Researcher: The starting design is a 63-residue minibinder against a DUF3558 domain-containing protein from Goodfellowiella coeruleoviolacea.

Target: MVTFPPAGTTLDRYYKNKAQYPAFEESEVANYPAANFDITDAKHGQCSTIVGVAKDAVFIVQASAGSDDPQYSTPCTLSAKAAEIVVNNLKGDR

Starting design: SFKIKDKEITLILENDDTYQHTIKNINTGTTLTLTLYLIGAYKGKKKREKIFEKIAKDLAKLL

Structure prediction before any mutation:
Amino acid sequence: MVTFPPAGTTLDRYYKNKAQYPAFEESEVANYPAANFDITDAKHGQCSTIVGVAKDAVFIVQASAGSDDPQYSTPCTLSAKAAEIVVNNLKGDR
Amino acid sequence: SFKIKDKEITLILENDDTYQHTIKNINTGTTLTLTLYLIGAYKGKKKREKIFEKIAKDLAKLL
């Protein structure tokens, strides 16, 4: 079984391995480096956003929109908005 | 897990450094799963729980 180790996970590892994803887009969230990527396929309402909040601290938000949700066609917008909320909460509590 | 109106929130702590929770809109089926790595560097346990609860509530409003 291949696992993705939580400790040592960095945004740079995702950038270096972007060819492994069907879709991968480098981005920014609240001025933090980020990426949108799809483990499956964005046309099935799913997208993930990873944000690097420190050199060795990341978080990932996976959005999965229901097929009747208007956001089904724009799942990376949902995941990125969610990531911004997380970043703003973490920044406010520094 | 617990509910806020039409949102179901499930909180999972896998170990000292990894925190995950899932927020689901029961009416649409839309789900957000947040996984944070290396959260042990982030404040004390009580402060982490407080901020993570606020994050869950804010994410629930997005859905």

How does it sit?

Modeller: The binder's fourth strand, T30 to Y37, pairs through backbone hydrogen bonds with the target strand running from V58 to S64. Beside it, binder I55, L59 and L62 form a greasy helical face against the target helix spanning L78 to L90, while binder K54 and D58 hydrogen-bond to target N89. All structures and outcomes here are computed predictions, not measurements. Each trial is compared with the incumbent, the best design so far.

Researcher: Weaker or stronger: the binder with Y to I at position 42 and K to L at position 54?

Modeller: Neither, by prediction, so the starting design stays. Binder I42 only grazes target L90, where the tyrosine rested, and binder L54 cannot hydrogen-bond to target N89. Both old contacts seem dispensable.

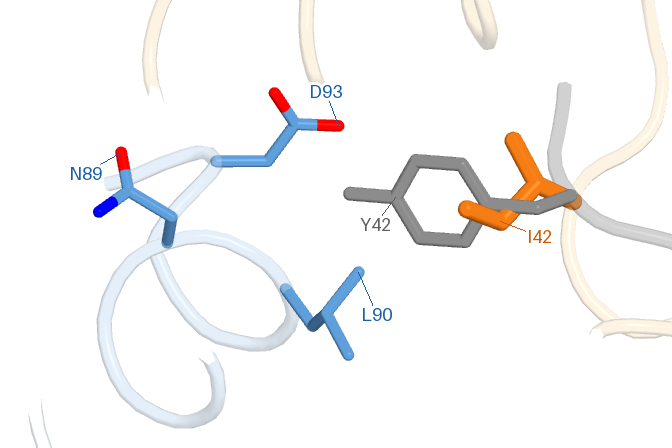
Y to I at position 42 near target N89, L90 and D93, with the old side chain grey, the new one orange and target residues blue. These views use one predicted model apiece and draw its polar contacts as dashes; the discussion ignores those that don't recur across predictions.

Researcher: Does K to R at position 50 improve binding, or is it a liability?

Modeller: It's predicted to be neutral and isn't kept. The charge is unchanged, and neither side chain settles against the target.

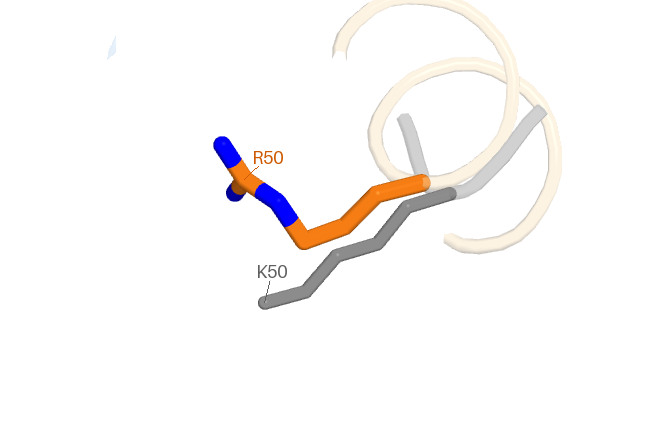
K to R at position 50, with no target residue close enough to draw.

Researcher: Do Y to W at position 42 and L to V at position 62 tighten or loosen the complex?

Modeller: The modelled complex is about as tight as before, so the incumbent stands. Binder W42 keeps target L90 and reaches D93, while the shorter V62 holds target K81 and I85 but loses L78 and A82. The two may offset each other, or both may matter little.

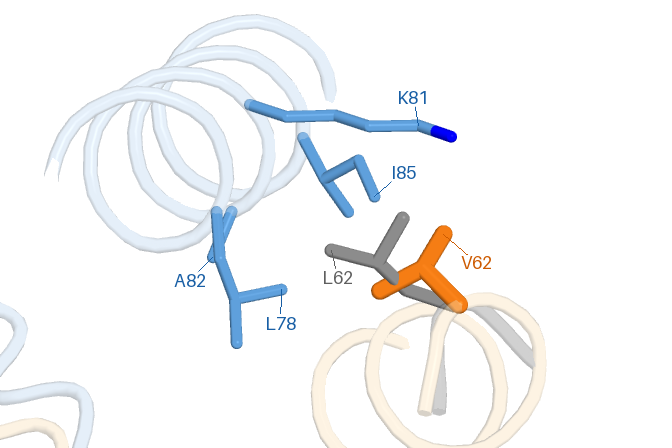
L to V at position 62 beside target L78, K81, A82 and I85.

Researcher: Comment on whether L to R at position 38 and K to R at position 47 favour binding.

Modeller: They greatly favour predicted binding and give a new incumbent. Binder L38 only brushed target A57; R38 lies against A57 and D56 and forms a salt bridge with the aspartate. Binder R47 gains just a glancing contact with target D93. The charge pairing at 38 is the likelier cause, though neither substitution is tested alone.

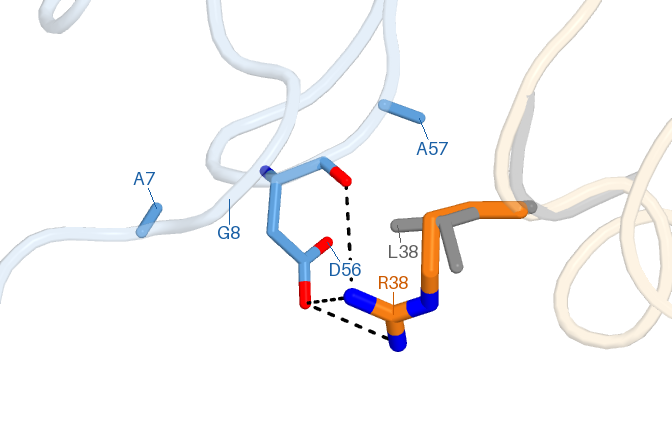
L to R at position 38 near target A7, G8, D56 and A57.

Researcher: Is binding weaker or stronger with L to E at position 32 and L to K at position 63?

Modeller: Far weaker in the prediction, and both are dropped. Binder L32 sat against target A63 and A82, and binder L63 against target L78. The variant cannot be placed reliably, so its contacts are unknown. Burying a charge between two alanines is a plausible cost.

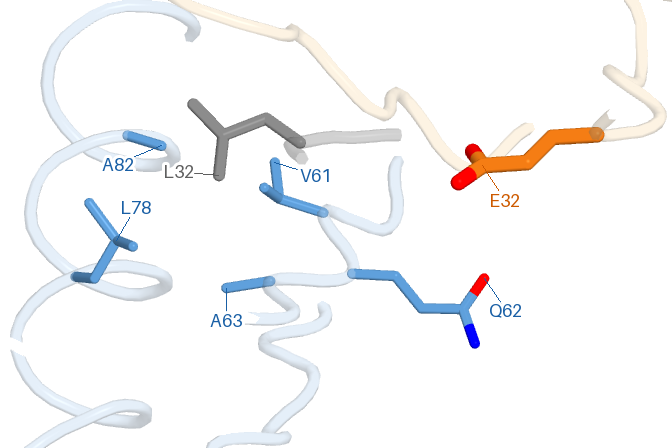
L to E at position 32, superimposed on the earlier design's pose, with target V61, Q62, A63, L78 and A82.

Researcher: Are T to R at position 35 and Y to M at position 37 an improvement or a liability?

Modeller: A predicted liability, so the incumbent stays. Binder R35 keeps the backbone bond to target I60. But binder Y37 covered target T9, V58 and I60, whereas M37 touches only V58 and loses the backbone bond to it, which may loosen that end of the paired strands.

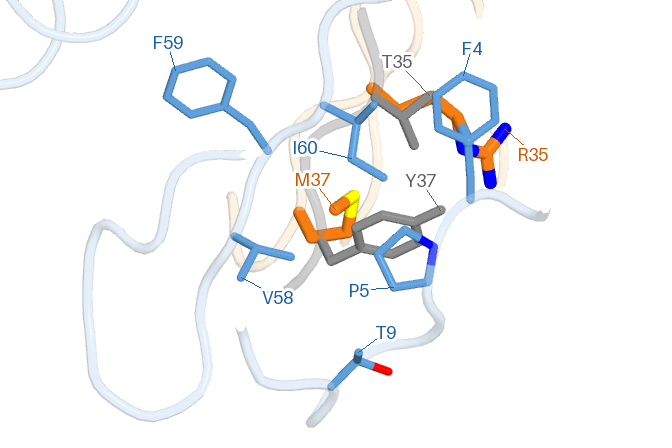
T to R at position 35 and Y to M at position 37, with target F4, P5, T9, V58, F59 and I60.

Researcher: Does I to L at position 51 tighten or loosen the modelled complex?

Modeller: Neither, and it isn't adopted. Binder L51 adds target N89 and L90 to the existing contact with D93, yet the extra touching brings no computed benefit.

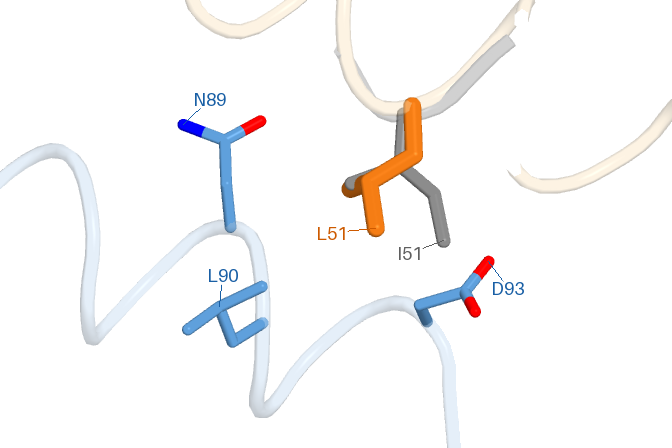
I to L at position 51 beside target N89, L90 and D93.

Researcher: Does L to Q at position 63 favour or disfavour binding?

Modeller: It favours binding in the model and joins the incumbent. The binder's last residue gives up its contact with target L78 and makes no lasting replacement, so contacts don't explain the gain. A polar side chain may simply suit an exposed chain end.

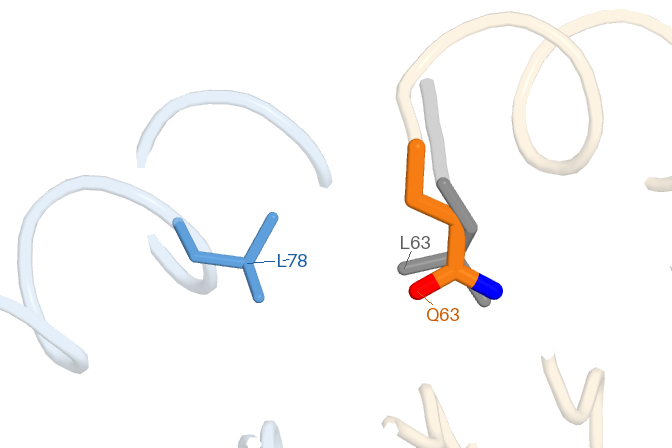
L to Q at position 63 near target L78.

Researcher: Weaker or stronger with L to Y at position 36 and I to L at position 51?

Modeller: Stronger, as predicted, and both are carried forward. Binder Y36 meets target F59 as the leucine did, now with an aromatic ring, and binder L51 adds target L90. Binder I39 gains target V53 and F59, binder L34 shifts from target F59 and V86 to V61, and binder Y37 loses target I60. Since L51 alone was neutral earlier, the tyrosine probably drives the gain, perhaps through this repacking.

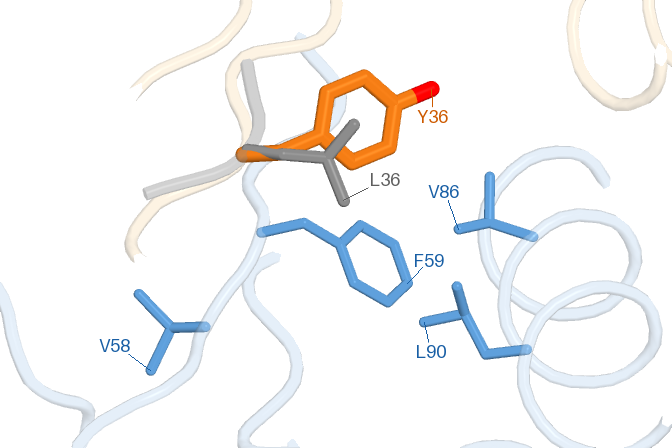
L to Y at position 36 with target V58, F59, V86 and L90.

Researcher: Do I to Y at position 39 and L to F at position 59 help or hurt?

Modeller: They badly hurt predicted binding and are discarded. Binder I39 nestled among target V53, V58, F59 and L90; Y39 leaves that hydrophobic pocket for target D56, perhaps because the ring is too large. Binder F59 keeps target A82 and I85 and adds V86, so the vacated pocket is the more obvious suspect.

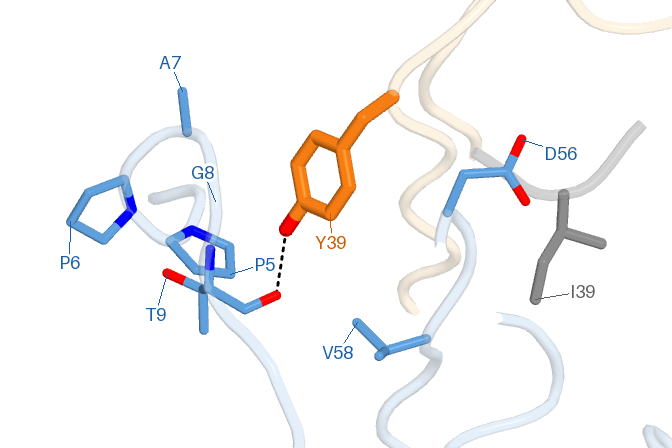
I to Y at position 39, with the old binder superimposed on the new pose, near target P5 to T9, D56 and V58.

Researcher: In the model, do H to F at position 21 and G to S at position 44 tighten or loosen the complex?

Modeller: They loosen the modelled complex, so neither is kept. Neither position engages the target before or after, though other contacts shift, with binder I39 losing target V53. The effect may be indirect, as replacing a glycine can restrict a loop's shape.

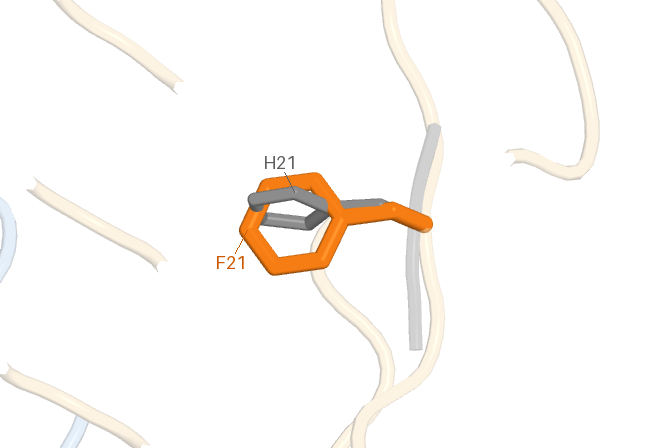
H to F at position 21, with no target residue within drawing range.

Researcher: Comment on D to G at position 16 with Q to I at position 63.

Modeller: The pair disfavours predicted binding, and the incumbent holds. Binder position 16 stays clear of the target, while I63 skims target Q71 and L78. That fits glutamine suiting the chain end better than a hydrophobic residue, but the glycine could also be responsible.

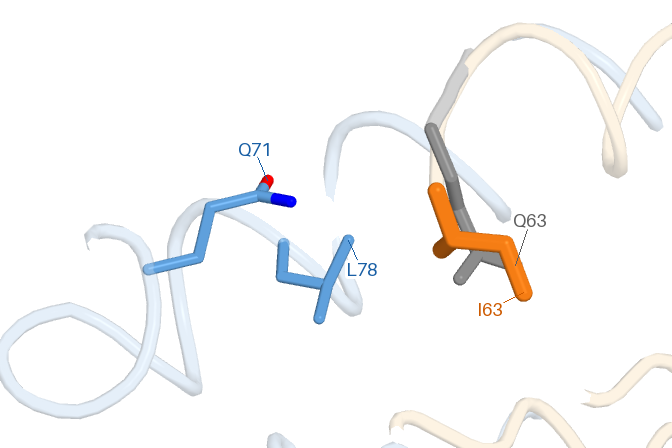
Q to I at position 63 near target Q71 and L78.

Researcher: Weaker or stronger with S to Q at position 1 and T to N at position 33?

Modeller: Much weaker by prediction, so both are set aside. Binder position 1 remains away from the interface, and N33 keeps the backbone bond to target Q62 while adding another hydrogen bond to it. Contacts don't account for the loss. One possibility is that asparagine supports a strand less well than threonine.

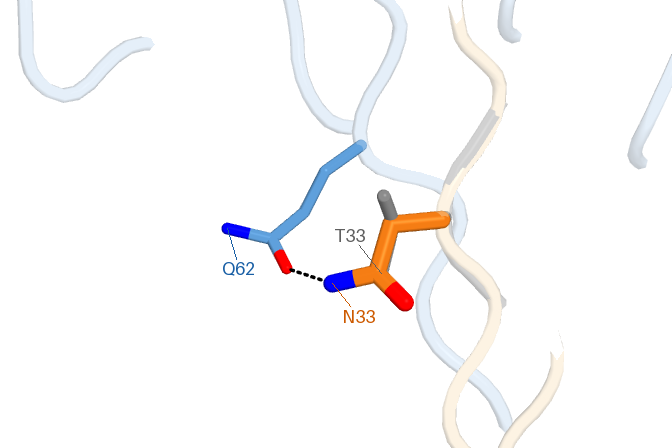
T to N at position 33 beside target Q62.

Researcher: Do L to F at position 34 and I to T at position 39 improve binding, or are they a liability?

Modeller: They're a liability in the model and aren't retained. Binder F34 trades target V61 for F59 and V86. Binder T39 leaves the hydrophobic pocket to lie by target G8 and D56, making a backbone bond to D56. Threonine is branched like isoleucine but may be too polar for that pocket.

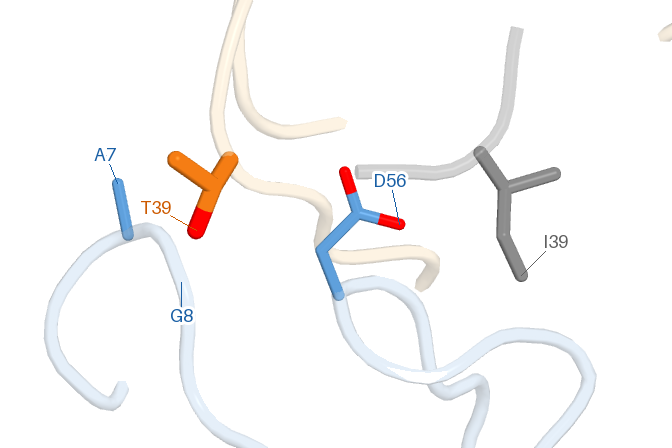
I to T at position 39, with the old binder superimposed on the new pose, near target A7, G8 and D56.

Researcher: Tighter or looser with I to K at position 39 and K to R at position 54?

Modeller: The computed complex is far looser, leaving the incumbent in place. Binder R54 preserves the hydrogen bond to target N89, but K39 also abandons the pocket for target D56, and binder K43 loses its salt bridge with target D93. Contact with D56 appears a poor exchange for hydrophobic burial.

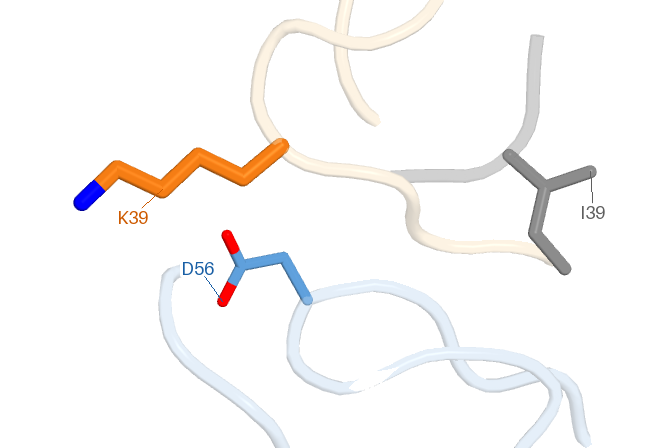
I to K at position 39, with the old binder superimposed on the new pose, beside target D56.

Researcher: Do K to M at position 54 and L to N at position 62 favour or disfavour binding?

Modeller: They strongly disfavour modelled binding and are rejected. Binder M54 swaps the hydrogen bond to target N89 for contact with I85 and N89. Binder N62 loses target L78, K81, A82 and I85, merely grazing P70, and binder L32 also loses target L78 and A82. Earlier pairs tolerated leucine at 54 and valine at 62, which points toward the polar asparagine.

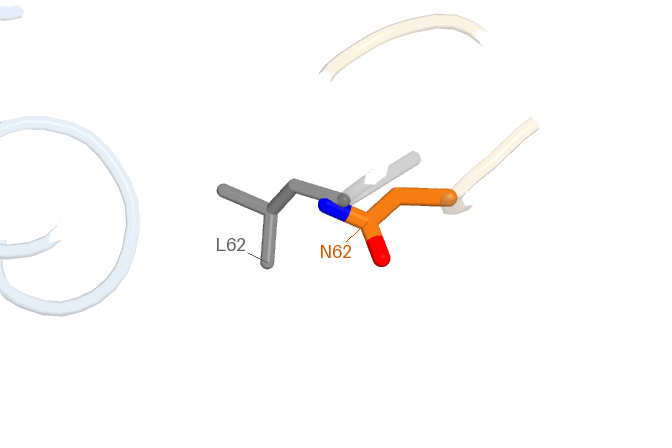
L to N at position 62, with the old binder superimposed on the new pose and no target residue near enough to draw.

Researcher: Weaker or stronger with T to Q at position 35 and Y to D at position 37?

Modeller: Predicted binding is far weaker, and neither stays. Both keep their backbone bonds, and binder Q35 reaches target F4. Binder D37 touches target A7 and hydrogen-bonds to the G8 backbone, but no longer covers T9 and V58. A small charged group is probably a poor replacement for the ring there.

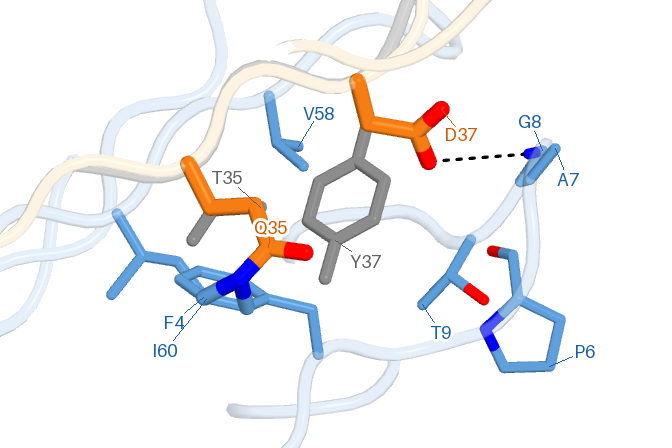
T to Q at position 35 and Y to D at position 37, with target F4, P6 to T9, V58 and I60.

Researcher: Is L to A at position 32 an improvement or a liability?

Modeller: A computed liability, so the leucine remains. Binder L32 bridged target A63 on the strand and L78 and A82 on the helix, while A32 makes only faint contact with target Q62 and A63. This lone substitution suggests the gap needs a sizeable hydrophobic side chain.

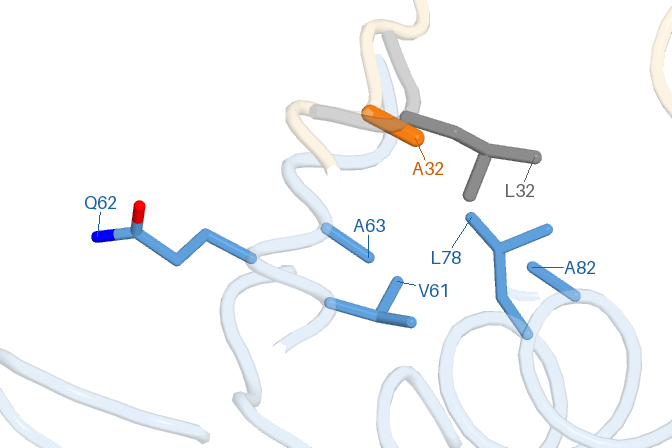
L to A at position 32 with target V61, Q62, A63, L78 and A82.

Researcher: Do T to F at position 35 and I to L at position 55 tighten or loosen the complex?

Modeller: They loosen the predicted complex greatly and aren't kept. Binder F35 retains its backbone bond and spreads over target F4, P5, I60 and Q62, while binder L55 keeps target V86 and N89. Apart from binder I39 losing target V53, contacts offer little explanation. Every replacement of binder T35 fares worse, though always with a second substitution.

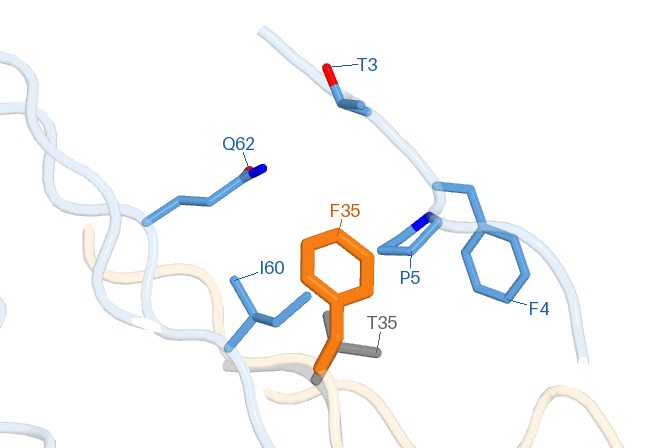
T to F at position 35 with target T3, F4, P5, I60 and Q62.

Researcher: Which design comes out best, and what does this target want?

Modeller: The best carries L to Y at position 36, L to R at 38, K to R at 47, I to L at 51 and L to Q at 63. It is predicted to bind far better than the start, with a confidently modelled interface.

Final design: SFKIKDKEITLILENDDTYQHTIKNINTGTTLTLTYYRIGAYKGKKRREKLFEKIAKDLAKLQ

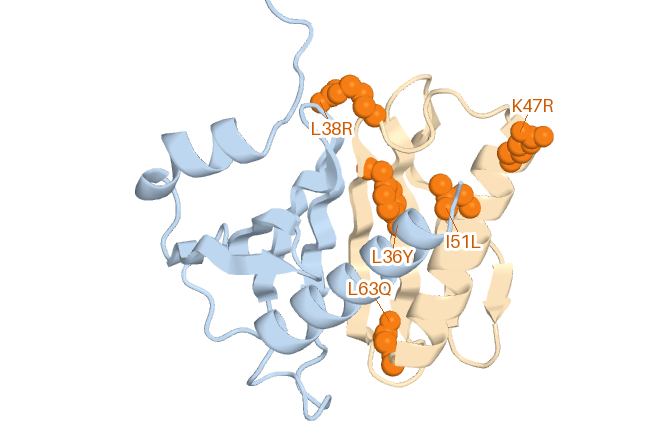
The whole final complex, with the target pale blue, the binder pale orange and side chains that differ from the start as orange spheres.

Modeller: The predictions favour a binder strand paired along target V58 to S64, keeping threonines at binder positions 33 and 35 and tyrosines at 36 and 37, against target F59 and V58 respectively. They favour arginine at binder 38 beside target D56, where in the final model it hydrogen-bonds to the backbone of target T9 and D56. Hydrophobic side chains carry much of the rest: binder L32 between the target's strand and helix, I39 in the pocket of target V53, V58, F59 and L90, and binder I55, L59 and L62 along the target helix.

Binder positions 42, 50, 51 and 54 look more forgiving, and glutamine suits 63. The predictions argue against shrinking or charging binder 32, putting polar or bulky residues at 39, making 62 polar, or removing the ring at 37, though most of that evidence comes from paired substitutions. Extra contacts alone are no reason to expect tighter binding.